# A nanobody against a helix and strand of a guanylyltransferase

A binder that covers charged side chains and exposed backbone must replace the water it strips from them, while still fitting the nonpolar surface in between. That is the problem at this site on 3-phospho-D-glycerate guanylyltransferase from Ancylobacter, where a helix, a short strand and nearby loops mix glutamates with alanines and valines.

Target sequence: MNAKTGGIWAVVPVKPFGLAKQRLASAFTPIFRQELVRAMLCDVLAALREARGLAGFAVITADPQAGRLARDRGGRWLIESEVRGLNPAASEAAARFGAEGAAGLLVLPGDLPAVTAGEIDALISSHGSGRAASLIASQDGDGTNALLLSPPQAMGFAFGPGSFARHQAGAEALGIVPQVHESARFPGFARDIDTPDEVRRLTDLRPGSHTARLLASGHCS

Starting nanobody: QVQLVESGGGLVQAGGSLRLSCAASGLTGSITTAGWFRQAPGKEREFVAAIYRGGITAYADSVKGRFTISRDNSKNTQYLQMNSLKPEDTAVYYCAARLSRRDSTGAYYYYWGQGTQVTVSS

In silico complex, binder last:
């Protein structure tokens, strides 16, 4: 495998902004929700750009706004053939990167405004060689906020409630003993933002981040 | 110190059954994954079965339908019921567990037992 094709890529599956974060609708206007989703994605993309262990990063989306954000920040836009949800999008990205000869694929959501390049690099440096899987739990331990696979299609994707156990089971049924990380070791990965209370409790964002600036400029309500 | 101790191994005729037990002690947190692995002579250790948070189970294809994993959380004990045993099941069986608490500095790995021999005669 040559060095150009043997690297680890990151991909962020992104819903069209107008369809995102419907659980925030009870507390936030549609305009604020879209601005928040955009800000969080920008902060995730900034962390991916700063990470040293990645060959590159991409967004997979049908939304041209999200695709342009990735391209403008030095990433790739993978045009999603149709909006079918997170797991089909991750599978499509894994197939594309696998066909290109990528050594591995990190899948993470775009709603991790506190994630850092240091955490991304720590995950990569701890990742195994050969056929490998590494997982980071969500804050409550139920979901998966990072799944790093080598090769990109080493196993299928089963994000959603209960997915931390499902990804472990899937890897082990295929003969891969995954590396499993608790949320407390990766706090920026653990803090996905999906509910109004999670937005209200956001603290310790990087000064000057897109999300910090949005929240500091005022809340909708 | 976390310790996992297997019991219930032995010699059995093909078609027979065994139940392996694994008692955990010295725990620094709750068990989130309870698993069994095995290693035959000259082969790499392989996954057999696990039960995860929420009661999700996984089995290797070679044992599906014949083996059943279970756990008793009140006793910190996990079990492997092995039915319809075949000579190919002959191996050292290792109990494994992952814990929820952060007592180490990195990824938390499986803790392992010392192993119990299962021999299936034809």
């Amino acid at each position: 495998m040559n060095a150009k094709t043997g690297g680890i890529w990151a991909v962020v599956p992104v819903k069209p902004f107008g369809l995102a974060k419907q659980r925030l609708a009870s507390a936030f206007t549609p305009i604020f929700r879209q601005e928040l989703v955009r800000a969080m994605l920008c902060d995730v993309l900034a962390a991916l750009r700063e990470a040293r262990g990645l060959a590159g990063f991409a967004v997979i989306t049908a939304d041209p706004q999200a695709g342009r954000l990735a391209r403008d920040r030095g990433g790739r836009w993978l045009i999603e053939s149709e909006v079918r949800g997170l797991n089909p999008a991750a599978s499509e990205a894994a197939a594309r990167f696998g066909a290109e000869g990528a050594a591995g694929l990190l899948v993470l959501p775009g709603d991790l405004p506190a994630v850092t390049a240091g955490e991304i690099d720590a995950l990569i440096s701890s990742h195994g060689s050969g056929r490998a899987a590494s997982l980071i739990a969500s804050q409550d331990g139920d979901g998966t906020n990072a799944l790093l696979l080598s090769p990109p299609q080493a196993m299928g994707f089963a994000f959603g409630p209960g997915s931390f156990a499902r990804h472990q089971a899937g890897a082990e049924a295929l003969g891969i003993v995954p590396q499993v990380h608790e949320s407390a070791r990766f706090p920026g990965f653990a803090r996905d933002i999906d509910t109004p209370d999670e937005v209200r409790r956001l603290t310790d964002l990087r000064p000057g981040s897109h999300t910090a600036r949005l929240l500091a400029s005022g809340h909708c309500s | 110190q976390v310790q996992l101790v297997e019991s219930g191994g032995g010699l059995v005729q093909a078609g027979g059954s065994l139940r392996l037990s694994c008692a955990a002690s010295g725990l620094t947190g709750s068990i989130t994954t309870a698993g069994w692995f095995r290693q035959a002579p000259g082969k790499e250790r392989e996954f057999v079965a696990a039960i995860y948070r929420g009661g999700i189970t996984a089995y290797a294809d070679s044992v599906k339908g014949r083996f059943t994993i279970s756990r008793d959380n009140s006793k910190n004990t996990q079990y492997l019921q092995m039915n319809s045993l075949k000579p190919e099941d002959t191996a050292v069986y290792y109990c494994a567990a992952r814990l929820s608490r952060r007592d180490s500095t990195g990824a938390y790995y499986y803790y392992w037992g010392q192993g119990t021999q299962v021999t299936v005669s034809s």

All structures and binding outcomes here are computed, and none has been measured. Numbering is sequential along each chain rather than by an antibody scheme, so every residue numbered above 122 is the target's.

At the start, the nanobody's CDR2 lies against the target helix, around A165 to A173, and CDR3 follows the strand at V180 into the next loop. Each variant is compared with the parent, meaning the best design so far.

## The CDR3 loop and the base of CDR2

The first variant combines S104→P and A107→L in CDR3. S104 hydrogen-bonds through its backbone to target R185, while A107 only grazes V180 and H181. The pair is predicted to bind better and becomes the parent. P104 keeps the backbone bond and L107 rests against Q179 and H181, although binder T33 loses a hydrogen bond to Q168. Leucine may cover the strand more fully and proline may stiffen the loop, but their effects cannot be separated.

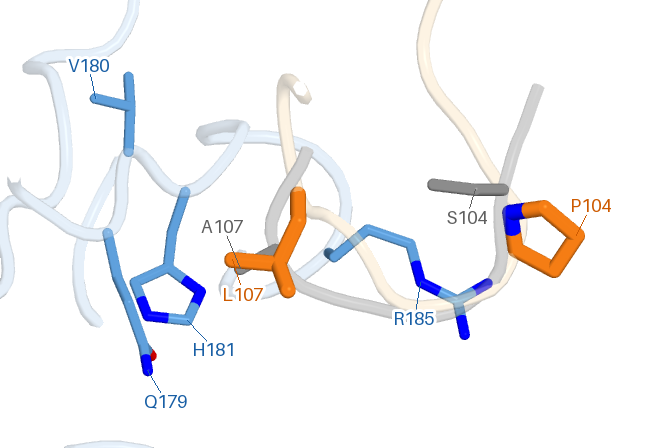
S104→P and A107→L, with old side chains gray, new ones orange, and target Q179, V180, H181 and R185 blue. The close-ups each come from a single predicted structure, whose polar contacts are dashed; some don't hold up in repeat predictions, and the text doesn't count them.

A50→F enlarges a CDR2 residue that just reaches target E172. The predicted loss is large, and the parent stays. No reliable bound arrangement emerges, perhaps because the ring has no room beside the helix.

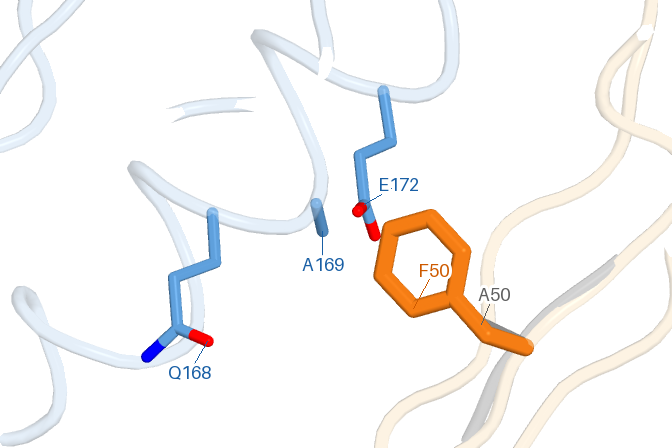
A50→F, overlaid on the parent's pose, with target Q168, A169 and E172.

## CDR3 along the strand

R98→S and Y108→R come together. Binder R98 forms a salt bridge with target E172, hydrogen-bonds to the P178 backbone and leans on V180. Binder Y108 pairs backbone to backbone with V180 and lies over V180, H181 and E182. Predicted affinity is far lower, and the variant, which cannot be placed with confidence, is dropped. Removing E172's charge partner is a plausible cause, as is putting a charge over V180.

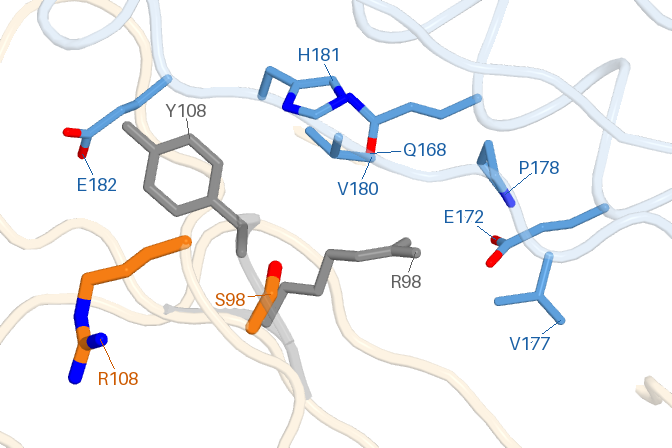
R98→S and Y108→R, overlaid on the parent's pose, with target residues including E172, P178, V180 and E182.

Y108→F removes only the hydroxyl from that same strand-covering tyrosine. Predicted binding is essentially unchanged, so the parent is kept. Phenylalanine preserves the backbone bond and the packing, which suggests that the hydroxyl adds little.

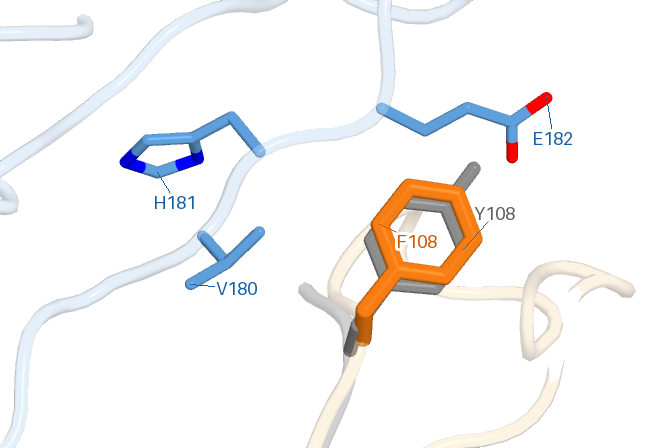
Y108→F beside target V180, H181 and E182.

## Around the glutamates E172 and E182

In CDR2, Y52→I replaces a ring that lies across target Q168, A169 and E172 and hydrogen-bonds to E172. This variant is predicted to bind far worse and is set aside. It has no dependable pose; isoleucine is hydrophobic, but probably cannot stand in for a flat ring with a polar tip.

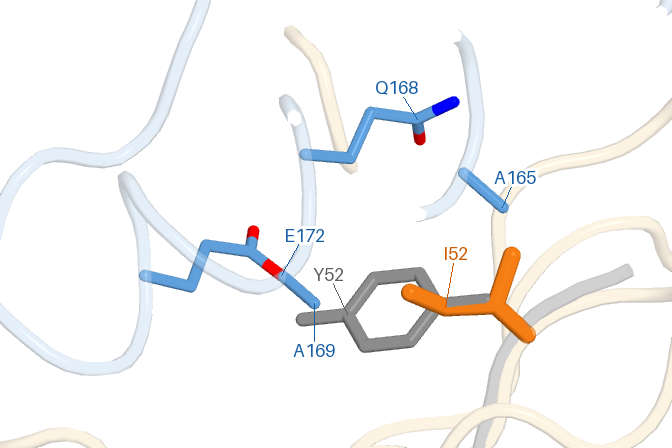
Y52→I, overlaid on the parent's pose, with target A165, Q168, A169 and E172.

Y52→S trades the same helix-covering side chain for a short one that still has a hydroxyl. A large predicted loss follows, and tyrosine stays. The complex is again uncertain. Serine is presumably too short to span the helix face or reach E172.

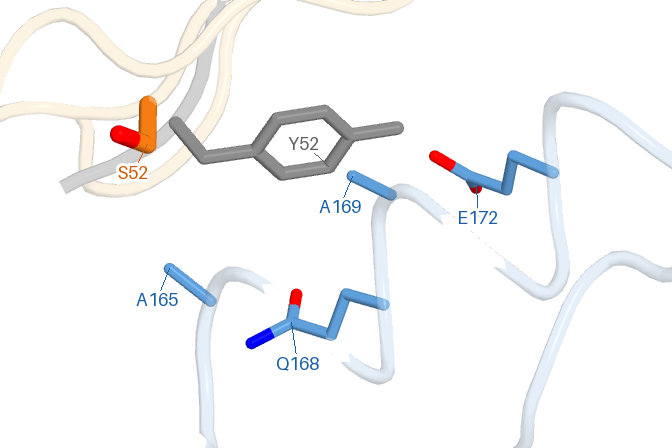
Y52→S, overlaid on the parent's pose, with target A165, Q168, A169 and E172.

Back in CDR3, R102→S removes an arginine that rests on target E182 and forms a salt bridge with it. Predicted affinity is higher, making this the new parent. S102 still touches E182, now with a hydrogen bond. Salt bridges near solvent often yield little net energy, and serine may provide a polar partner without the cost of ordering a long side chain.

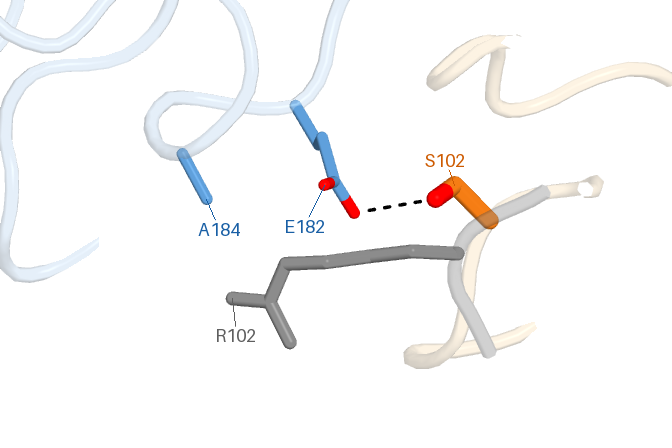
R102→S beside target E182 and A184.

On this parent, Y52→T puts a small, branched alcohol where tyrosine meets target Q168, A169 and E172. It is predicted to bind much worse and is not kept. The model settles on no convincing placement, suggesting that a methyl and a hydroxyl together still lack the ring's reach.

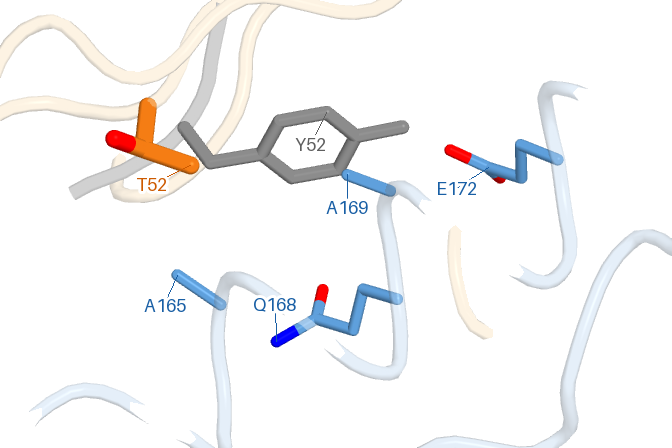
Y52→T, overlaid on the parent's pose, with target A165, Q168, A169 and E172.

The next variant pairs L107→I with Y110→F in CDR3. L107 contacts target H181, while Y110 sits against V177 and E172 and hydrogen-bonds to the latter. The result is a large predicted loss, leaving the parent in place. There is no trustworthy pose to inspect. Phenylalanine cannot donate the bond to E172, a likely cost, but isoleucine's branching near the backbone could also disturb the loop.

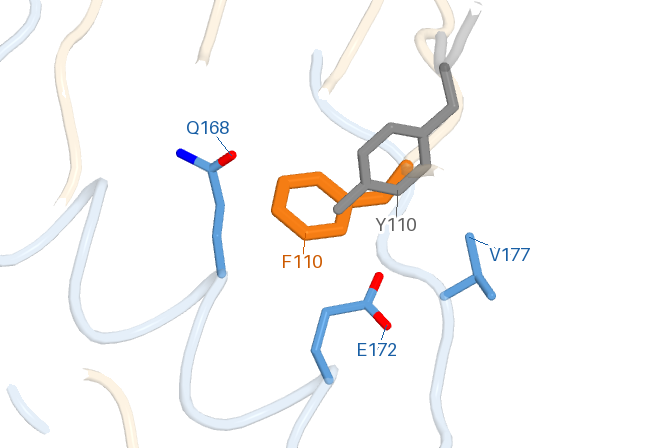
Y110→F with target Q168, E172 and V177.

Y52→Q and S102→H alter partners of both target glutamates, since Y52 bonds to E172 and S102 to E182. Predicted affinity falls steeply, and neither swap is retained. The binding geometry is unresolved. Given the other swaps at 52, losing the tyrosine is probably enough to explain this, so little can be said about histidine.

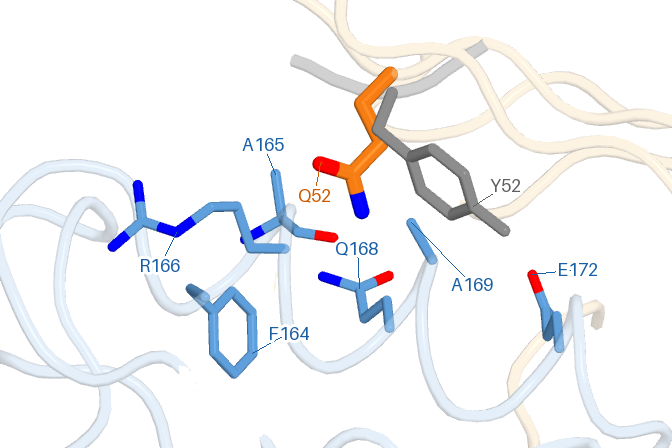
Y52→Q, overlaid on the parent's pose, with target residues including A165, Q168, A169 and E172.

R98→H with Y110→F changes both the salt bridge and a hydrogen bond that CDR3 makes to target E172. The variant is predicted to bind far worse and is discarded, with no credible docking. Histidine is shorter than arginine and mostly neutral, and phenylalanine has no donor, so the carboxylate may be left short of partners. Neither swap is tested alone.

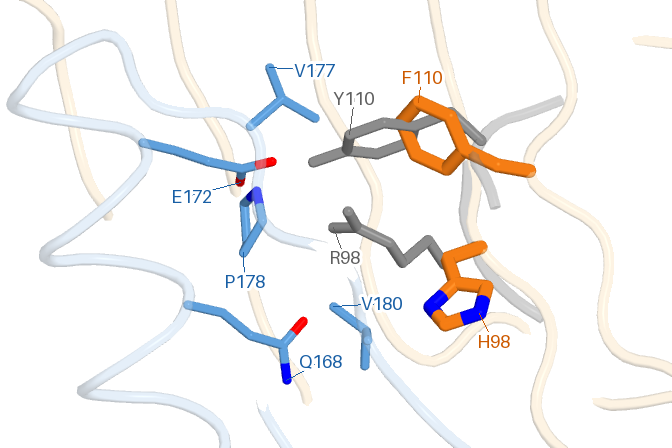
R98→H and Y110→F, overlaid on the parent's pose, with target Q168, E172, V177, P178 and V180.

## The strand and the loop beyond it

Y108→L puts an aliphatic side chain in place of the ring over target V180, H181 and E182. This brings a predicted gain and is carried forward. L108 keeps the backbone bond to V180 and the packing against V180 and E182, but leaves H181. Target E182 also changes partners, losing binder S102 and gaining a hydrogen bond from the R101 backbone. The smaller side chain may let CDR3 settle more favorably along the strand.

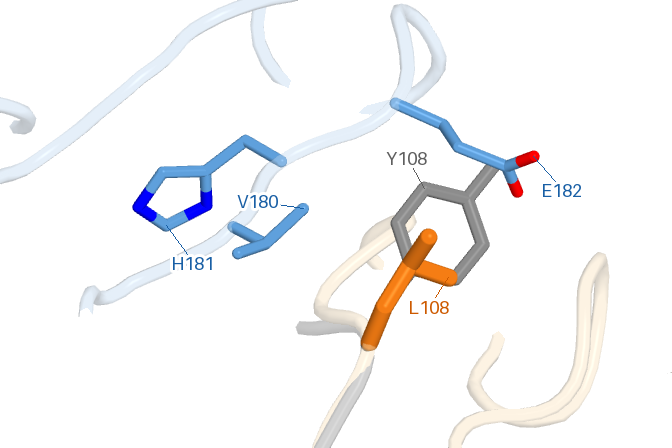
Y108→L beside target V180, H181 and E182.

S100→H enlarges a CDR3 serine that now hydrogen-bonds to target E182. Predicted affinity is about level, and the parent stands. Histidine keeps the bond and adds packing against E182, while binder P104 gains a backbone-to-backbone bond with R185. The contacts do not explain why these additions bring no benefit.

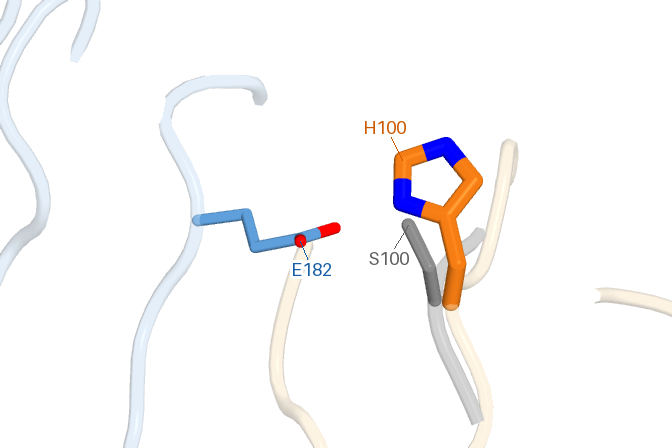
S100→H beside target E182.

## CDR2 on the helix face

I56→L in CDR2 comes with the reversal L108→Y. I56 touches target A165, and L108 covers V180 and E182. The combination is predicted to bind worse and is not adopted. L56 extends its contacts to R166 and A169, Y108 regains H181, and binder F47 picks up A173. Meanwhile E182 switches from R101 back to S102, and the T33 bond to Q168, present in this parent, is lost. Undoing the favorable swap at 108 could account for the loss, leaving the effect of I56→L unclear.

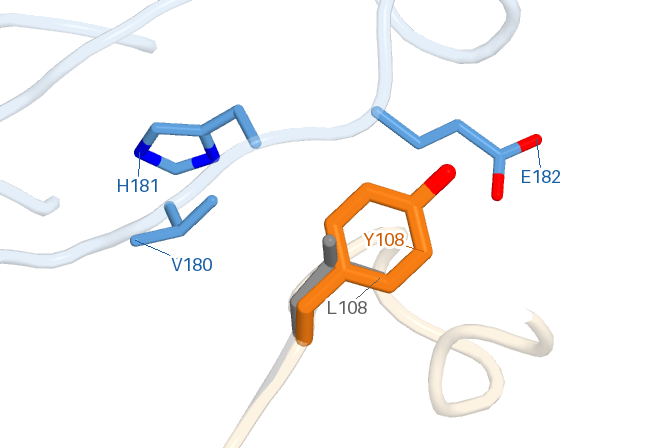
L108→Y beside target V180, H181 and E182.

A58→W places a bulky indole where a CDR2 methyl group meets target A169. Predicted affinity is much lower, so alanine stays. Tryptophan still touches A169, but the nanobody shifts, separating its T33 from Q168, F37 from V177 and R101 from E182. The ring probably pries a close-fitting surface apart.

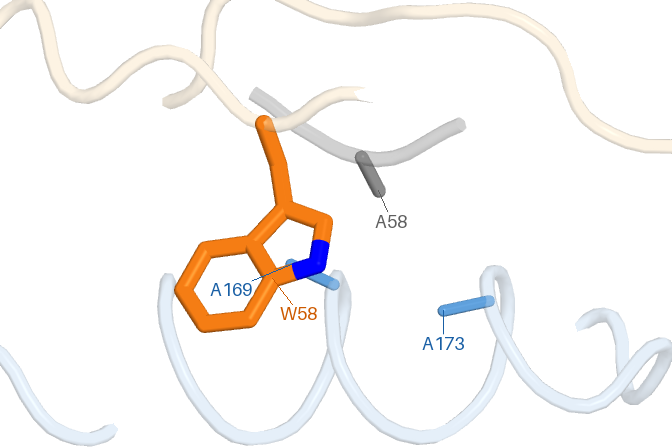
A58→W beside target A169 and A173.

## The whole interface

The best design carries R102→S, S104→P, A107→L and Y108→L. It is predicted to bind far better than the starting nanobody, and its interface is modelled with confidence.

Final sequence: QVQLVESGGGLVQAGGSLRLSCAASGLTGSITTAGWFRQAPGKEREFVAAIYRGGITAYADSVKGRFTISRDNSKNTQYLQMNSLKPEDTAVYYCAARLSRSDPTGLLYYYWGQGTQVTVSS

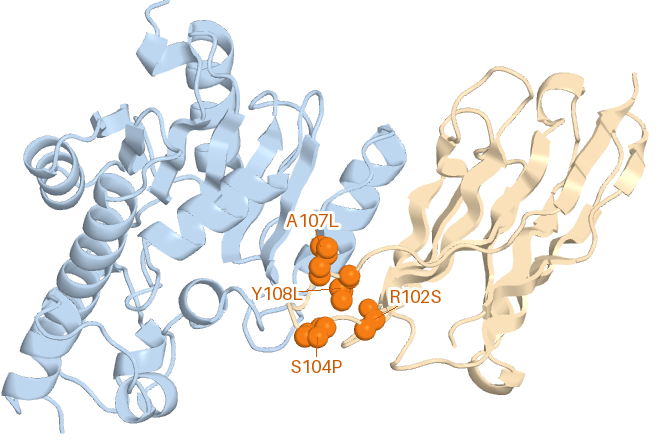
The final complex, with the target pale blue, the binder pale orange and side chains that differ from the start as orange spheres.

The predictions favor a binder that surrounds target E172 with a positive charge and tyrosine hydroxyls, supplied by R98, Y52 and Y110. The case is strongest for Y52, since the other two change only in paired swaps. Near the helix, binder positions 50 and 58 do better as alanine than with the large aromatics tried.

Along the strand and loop, the favored design pairs backbones, with binder L108, G106 and T105 bonding to target V180, E182 and R185, respectively. Leucine suits 108 better than an aromatic ring, serine suits 102 better than arginine, and P104 and L107 are supported as a pair. Target E182 appears content with neutral hydrogen-bond donors. The predictions thus leave room to adjust this stretch of CDR3, but argue against crowding the helix or taking partners away from E172.